A binder for this site has to satisfy two kinds of chemistry at once. Exposed aromatic and aliphatic side chains offer surface to bury, but they lie among acidic groups that are costly to take out of water without a polar partner. The target is an antitoxin SocA-like Panacea domain-containing protein from the endosymbiont GvMRE of Glomus versiforme, and the binder is a helical miniprotein of 63 residues. None of these binders has been made or assayed; all structures and binding effects are computed.

Target sequence: MIMEKKQTKILNIVPLSLAKYFYEKGIEDIGVIQDLIYLTYLEVLKKENILLFSEEWQAWNSGPVIESVFYAMNENWKDKDRKKLFQKTLPLTQKNIIKHCEKQIKDYQIIEQEKDQYKLLGAVQTEPWKLARRNLDNELEKNKIETADIIRFAQQQIRI

Starting binder: MDRRERAPAFYLIMRYFSPEFRKGASPEERLELIEKFAERYGPELVAEAAEYVEYILRRRRRR

Predicted starting complex, target first:
């Protein structure tokens, strides 16, 4: 009986704090920000067995979405409104998490330089996202991505 | 129209327009894309998504 093998801890970082970090580094596209948050979330989960936050990911047609970030930024998409939003947003302070965010920015800069945004879209359309969409016929429908599926994907269990 | 009801359509359109506009789609190609999506999702939402993408692209060029 293996009941305590997979303890995953939750940091409860405010998701908008991650968006603030990427925005202040010059990344203004809400879609790119969503993708970078997801990739950071996966990497921290893979490397440290930590969930950045408890809010569930949603499988929208174009990729995973954290709705709290989307709605906050979608209402405030011009620069002066974004600055007001982020002045009130708690900053990201955990150095190990910031290092992961920096890695995602470096990887994204290569994609941006090559003008191949479809690579980023493909990178976030992972198996957990595909599972959440498997029975959706309407492209505008959305569905929860099961956190357990994300954990399983990020950990890539190896068995003999 | 409530913004929550529009959100998935706006995101889908914006995520489609962003890479196409970045590749340097001609004015004719952009217009065709806008007209196609406008028939399906309504011209106002599509114009808003196109305006958003153009705003982001313009800021990157200006630095």
């Amino acid at each position: 009986m293996i009941m305590e093998k997979k303890q995953t801890k939750i940091l409860n970082i405010v998701p908008l704090s991650l968006a603030k970090y990427f925005y202040e580094k010059g990344i203004e596209d809400i879609g790119v920000i969503q993708d970078l948050i997801y990739l950071t979330y996966l990497e921290v989960l893979k490397k440290e067995n930590i969930l950045l936050f408890s809010e569930e990911w949603q499988a929208w047609n174009s990729g995973p979405v954290i709705e709290s970030v989307f709605y906050a930024m979608n209402e405030n998409w011009k620069d002066k409104d974004r600055k007001k939003l982020f002045q009130k947003t708690l900053p990201l302070t955990q150095k190990n998490i910031i290092k992961h965010c920096e890695k995602q920015i470096k990887d994204y800069q290569i994609i941006e330089q090559e003008k191949d945004q479809y690579k980023l879209l493909g990178a976030v359309q992972t198996e957990p996202w595909k599972l959440a969409r498997r029975n959706l016929d309407n492209e505008l429908e959305k569905n929860k991505i099961e956190t357990a599926d994300i954990i399983r994907f990020a950990q890539q269990q190896i068995r003999i | 129209m409530d913004r929550r009801e529009r959100a998935p359509a706006f995101y889908l359109i914006m995520r489609y327009f962003s890479p196409e506009f970045r590749k340097g789609a001609s004015p004719e190609e952009r217009l065709e894309l806008i007209e196609k999506f406008a028939e399906r999702y309504g011209p106002e939402l599509v114009a808003e998504a196109a305006e958003y993408v153009e705003y982001i692209l313009r800021r990157r060029r200006r630095r």

The binder's first helix runs along the target's Trp60, Phe70 and Asp35, its second reaches the loop carrying Glu139 and Leu140, and its third lies by Glu28 and Trp77. Each candidate is built on the current lead and compared with it. Mutated residues are always the binder's, and the partners they touch are the target's.

The first candidate has glutamine in place of Pro8, a first-helix residue resting on the target's Leu140. Predicted affinity following this mutation turns out higher. Gln8 packs against Trp60, and the binder's Arg15 gains hydrogen bonds to the target's Ser62. Glutamine restores the backbone NH that proline lacks and reaches farther, which may help the helix settle. This candidate becomes the current lead, and Gln8 is carried forward.

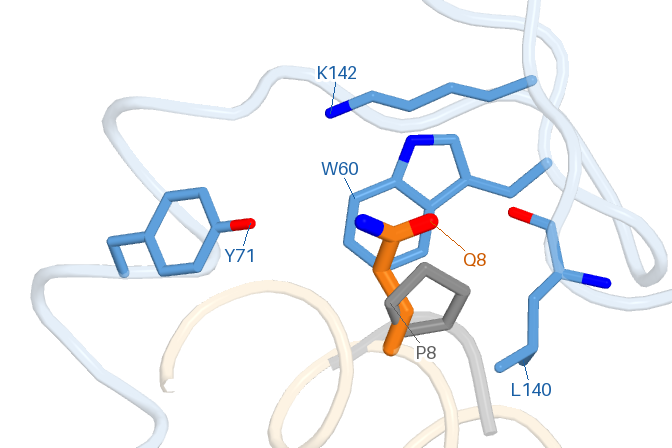
Glutamine in place of Pro8 near the target's Trp60 and Leu140, with the old side chain gray, the new one orange and target residues blue. Dashes in these pictures mark polar contacts in a single prediction; the text counts only contacts that most of the models share.

Next come valine in place of Leu12, tryptophan in place of Arg22 and threonine in place of Ile56. Leu12 lies against Asn61 and Glu139, Arg22 grazes Tyr118, and Ile56, in the third helix, covers Glu28 and Asp29. Together the mutations greatly weaken predicted binding. Val12 no longer reaches Asn61, Trp22 finds no lasting partner, and Thr56 hydrogen-bonds to Asp29 but leaves Glu28. Lost packing is a plausible cause, though no single mutation can be blamed.

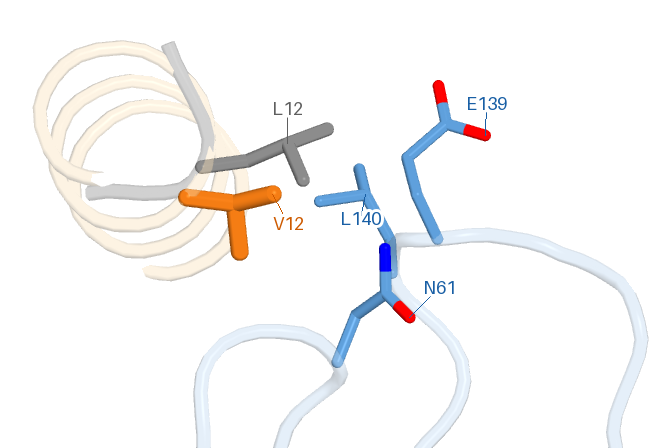
Valine in place of Leu12, with the target's Asn61, Glu139 and Leu140.

Another candidate combines methionine in place of Leu12, tyrosine in place of Arg15 and tryptophan in place of Phe37. Leu12 contacts Asn61 and Glu139, while Phe37, in the second helix, only brushes Glu139. Arg15 forms a salt bridge with Asp35, packs on Gly31 and hydrogen-bonds to Ser62. Introduce all three and what you get is a steep decline in predicted binding. The binder cannot be placed reliably, so there are no new contacts to read. Losing the salt bridge is one suspect.

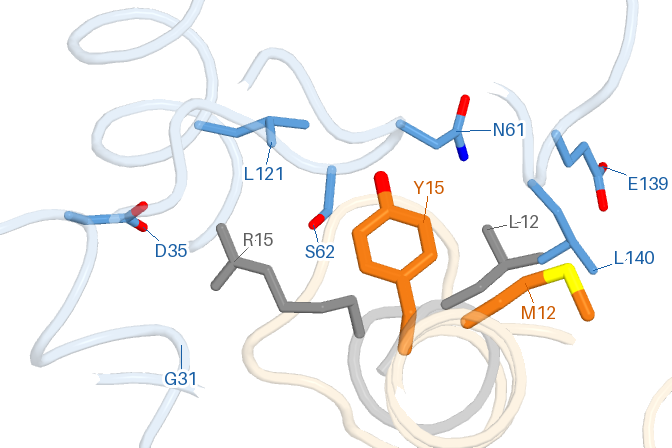
Tyrosine in place of Arg15 and methionine in place of Leu12, with target residues including Asp35, Ser62 and Glu139.

Tryptophan in place of Tyr52 alters a third-helix residue that packs on Ile30 and Trp77 and hydrogen-bonds to Asp29 and the Ile30 backbone. In this variant, the binder's modelled hold on the target is much weaker. Trp52 still touches all three residues, but the hydrogen bonds are gone. The position seems to need a ring that also presents a well-placed hydroxyl to the target.

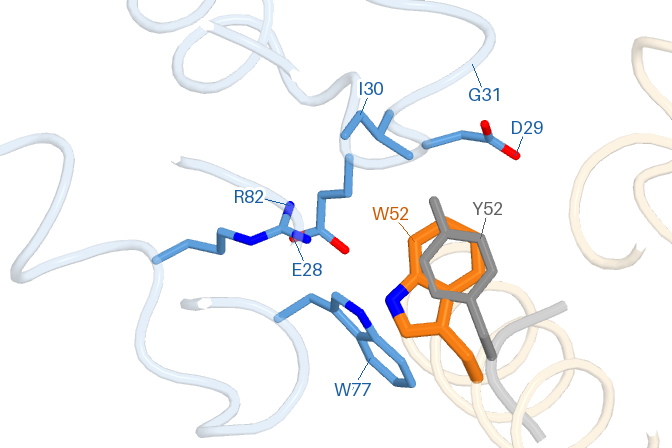
Tryptophan in place of Tyr52, with the target's Asp29, Ile30 and Trp77.

The following candidate carries glycine in place of Ala7, tryptophan in place of Arg59 and glutamine in place of Arg60. Ala7 sits on Phe70. In the third helix, Arg59 forms salt bridges with Glu28 and Asp79, and Arg60 with Glu112. The binder bearing these mutations is predicted to stick far worse than the current lead. Gly7 hardly reaches the target, Trp59 lies on Gly26 and hydrogen-bonds to Glu28, and Gln60 has no stable contact. The lost charge pairs and glycine's poor helix propensity could both contribute.

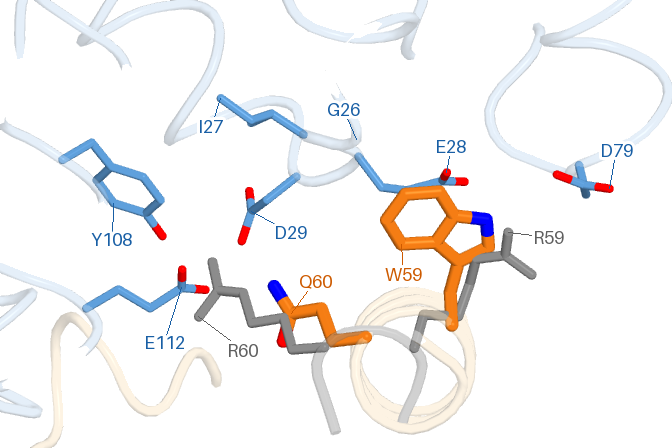
Tryptophan in place of Arg59 and glutamine in place of Arg60, with the target's Glu28, Asp79 and Glu112.

Alanine in place of Glu5 comes with phenylalanine in place of both Tyr41 and Tyr52. Glu5 skims Leu140. Tyr41, in the second helix, packs on Glu139 and Leu140 and hydrogen-bonds to Glu139, while Tyr52 bonds to Asp29 and Ile30. Computed affinity turns out far lower. Ala5 remains peripheral, and both phenylalanines keep their nonpolar partners but lose the hydrogen bonds. This agrees with a need for the hydroxyl at position 52, although its share cannot be separated from that of Tyr41.

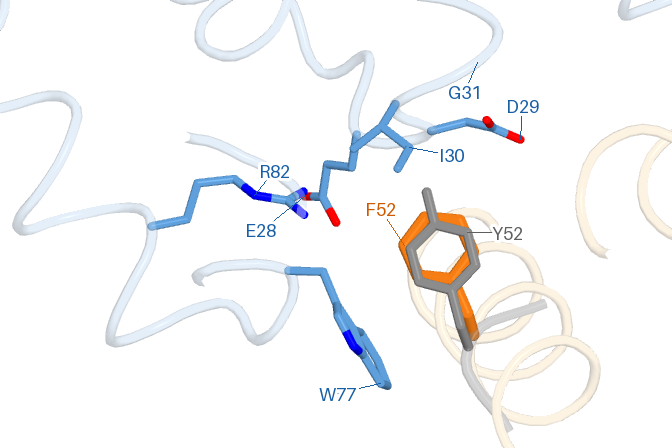
Phenylalanine in place of Tyr52, with the target's Asp29, Ile30 and Trp77.

Tryptophan in place of Gln8 changes the residue packed against the target's Trp60. The mutation sharply weakens predicted binding, and no dependable model of the complex emerges. Since proline and glutamine both fit here, the rigid indole is probably too bulky for the space between Trp60 and the Leu140 loop.

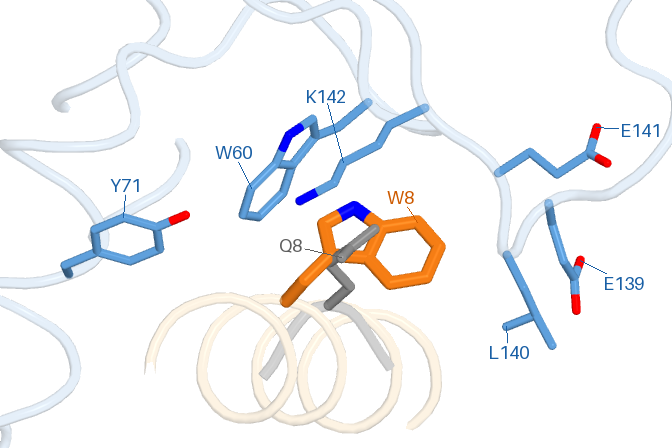
Tryptophan in place of Gln8, with the target's Trp60, Leu140 and Lys142.

Tyrosine in place of Arg15 now appears alone, at the residue that engages Gly31, Asp35 and Ser62. Introduce it and the prediction is a large decline in binding, with no trustworthy bound arrangement. This mutation is therefore enough to account for the earlier triple containing it. A neutral, rigid ring presumably cannot replace a flexible cation beside Asp35.

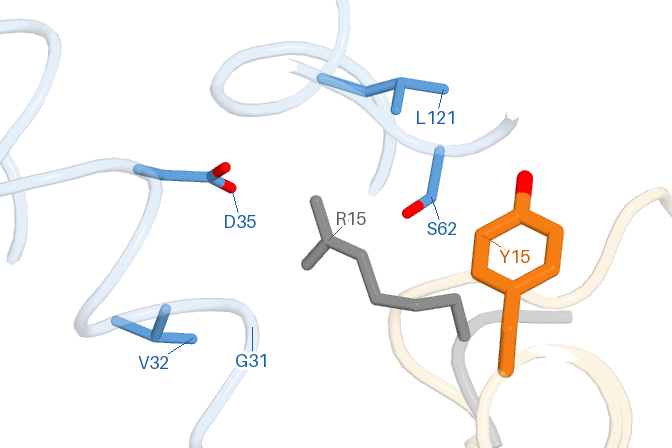
Tyrosine in place of Arg15, with the target's Gly31, Asp35 and Ser62.

Methionine in place of Arg60 tests the binder's salt bridge to the target's Glu112, near the end of the third helix. In this variant, the predicted hold on the target is essentially unchanged. Met60 makes only glancing contact with Glu112, so the bridge appears dispensable, as exposed charge pairs often are when water competes for them. The current lead keeps Arg60.

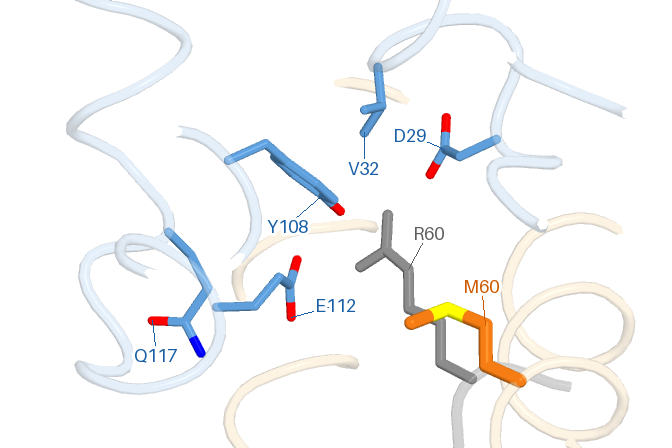
Methionine in place of Arg60, with the target's Tyr108 and Glu112.

A third-helix candidate has methionine in place of Glu51, threonine in place of Ile56 and phenylalanine in place of Arg60. The old residues touch Trp77, the Glu28 and Asp29 pair, and Glu112, respectively. This binder is expected to stick worse than the current lead. Met51 loses Trp77, Thr56 touches only Asp29, and Phe60 settles on Tyr108 and Glu112. Because the Arg60 bridge can be spared, its loss is an unlikely explanation, but the contacts do not single out another.

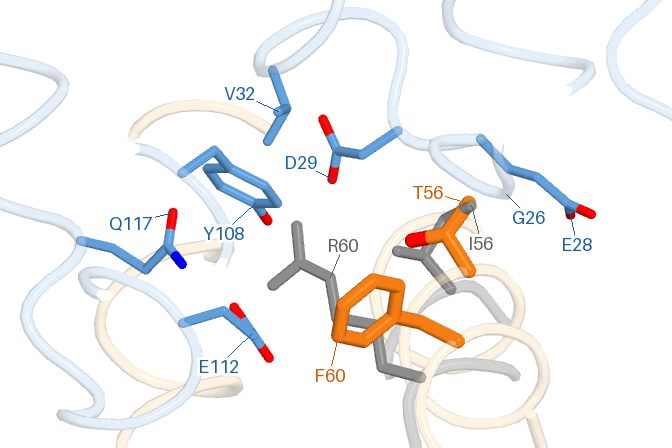
Phenylalanine in place of Arg60 and threonine in place of Ile56, with the target's Glu28, Asp29, Tyr108 and Glu112.

Asparagine in place of Arg15 puts a short, neutral amide where the binder meets Gly31, Asp35 and Ser62. Predicted affinity following this mutation turns out much lower. Asn15 hydrogen-bonds to Ser62 but reaches neither Asp35 nor Gly31. Taken with the tyrosine result, this suggests that the position needs arginine's charge and length, and that polarity alone is insufficient.

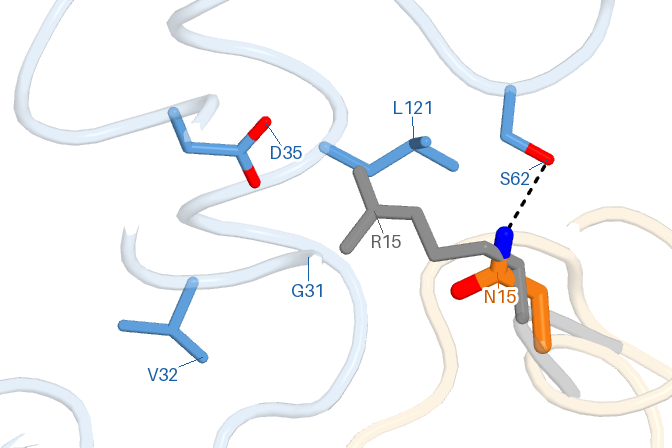
Asparagine in place of Arg15, with the target's Gly31, Asp35 and Ser62.

Valine in place of Ala9 enlarges a first-helix side chain lying on the target's Leu140. It has no appreciable effect on computed binding. Val9 keeps the same partner, and the binder's Met14 picks up a contact with Ile30. There seems to be room for the extra methyl groups but little reward, and Ala9 stays.

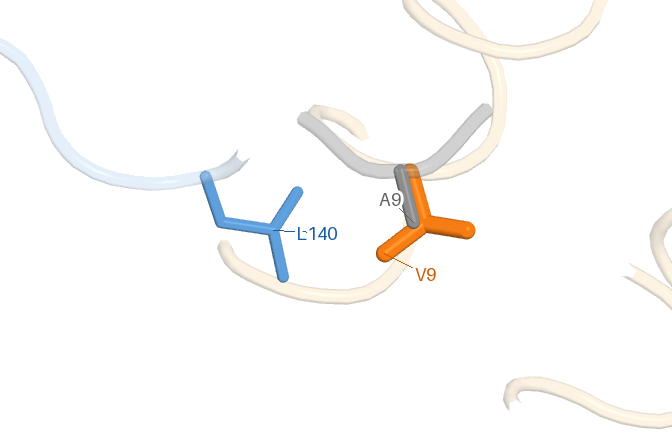
Valine in place of Ala9, with the target's Leu140.

Lysine in place of Leu12 brings a positive charge to the residue packed on Asn61 and Glu139. Introduce it and what you get is a decline in predicted binding. Lys12 keeps the Asn61 contact and does form a salt bridge with Glu139. That pair may not repay the cost of desolvating lysine and giving up leucine's packing, particularly as the binder's Arg40 already pairs with Glu139 in the starting design.

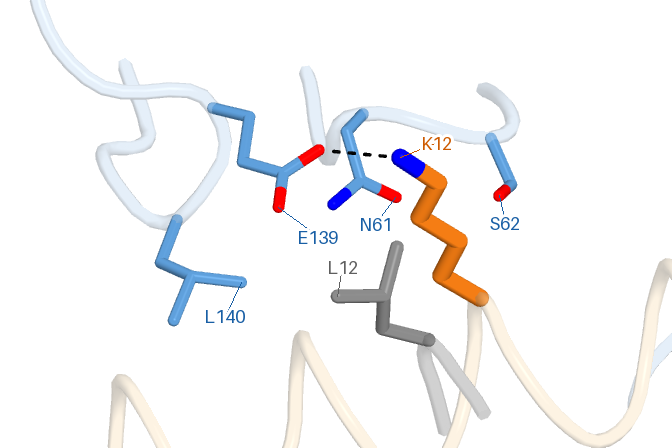
Lysine in place of Leu12, with the target's Asn61 and Glu139.

Proline in place of Glu5, phenylalanine in place of Tyr11 and arginine in place of Tyr55 form the next candidate. Glu5 is at the fringe of Leu140, and Tyr11 nestles among Ile30, Gly31, Trp60, Val65 and Phe70. Tyr55, in the third helix, packs on Trp77 and Lys78 and hydrogen-bonds to the Asp79 backbone. In this variant, the modelled hold is far weaker, and the binder's position is too uncertain to interpret. A disturbed helix, a missing hydroxyl or lost packing on Trp77 could each be responsible.

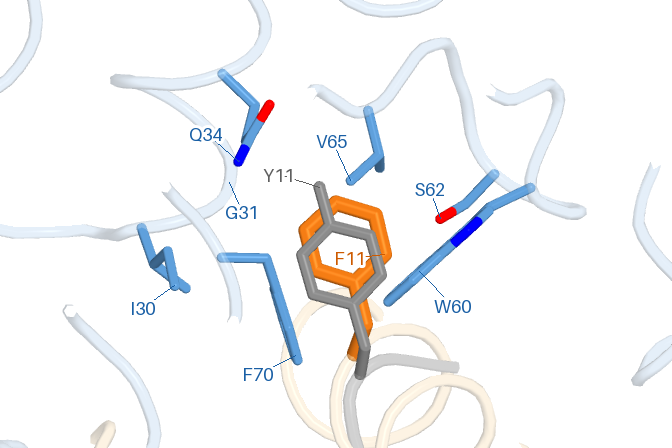
Phenylalanine in place of Tyr11, with the target's Ile30, Gly31, Trp60, Val65 and Phe70.

A further candidate has histidine in place of Tyr11, tryptophan in place of Pro19 and methionine in place of Glu48. Tyr11 occupies the pocket just described, Pro19 rests on Gln117, and Glu48 grazes Trp77. The binder bearing them is predicted to stick worse than the current lead. His11 keeps Trp60, Val65 and Phe70 but loses Ile30 and Gly31. Trp19 spreads over Gln117, Tyr118 and Leu121, and Met48 has no steady partner. The smaller ring may underfill the pocket, though its effect is not isolated.

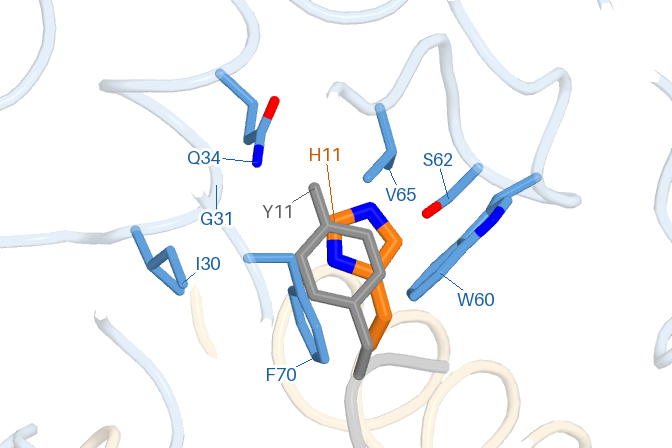
Histidine in place of Tyr11, with the target's Ile30, Gly31, Trp60, Val65 and Phe70.

Tryptophan in place of Phe10 is combined with alanine in place of Pro19 and valine in place of Ile56. Phe10 touches Asn74, Pro19 touches Gln117, and Ile56 covers Glu28 and Asp29. Predicted affinity turns out higher. Trp10 packs on Ile30 and Phe70, Ala19 on Tyr118, and Val56 on Asp29. The indole's nonpolar surroundings offer a plausible reason, but the credit belongs to the set. The binder's Arg15 meets Leu121 and gives up its hydrogen bonds to Ser62, so those bonds seem optional. All three mutations are carried forward.

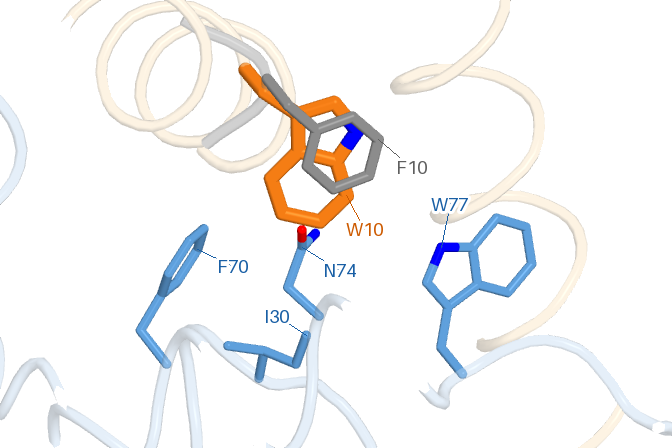
Tryptophan in place of Phe10, with the target's Ile30, Phe70, Asn74 and Trp77.

This candidate is the best overall. It differs from the start by Gln8, Trp10, Ala19 and Val56, has a confidently modelled interface, and is predicted to bind far better than the starting design.

Final binder: MDRRERAQAWYLIMRYFSAEFRKGASPEERLELIEKFAERYGPELVAEAAEYVEYVLRRRRRR

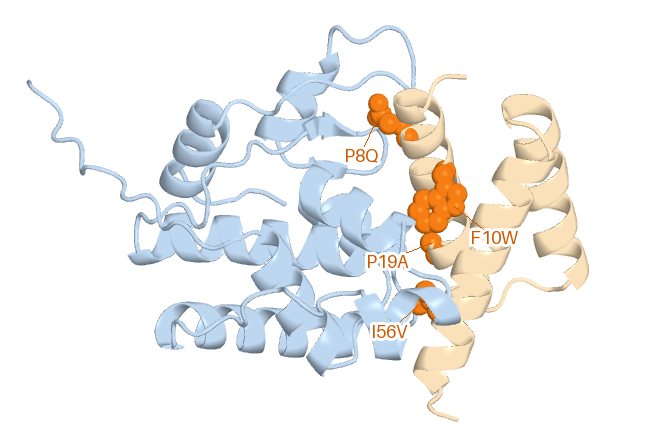
The final complex, with the target pale blue, the binder pale orange and the side chains that differ from the start as orange spheres.

For this target, the predictions favor a first helix with arginine at position 15 facing the target's Asp35, glutamine at 8 beside Trp60 and leucine at 12 against Asn61 and Glu139. On the third helix they favor tyrosine at 52, which packs on Ile30 and Trp77 while hydrogen-bonding to the adjacent target backbone. Evidence from combined mutations also supports the binder's Trp10 and Tyr11 around the target's Phe70, small residues at 19 and 56, and keeping Tyr41, Tyr55 and Arg59. Binder positions 9 and 60 tolerate the single mutations tried. The predictions argue against tryptophan at 8 or 52, neutral replacements for Arg15, and trading the packing of Leu12 for another salt bridge.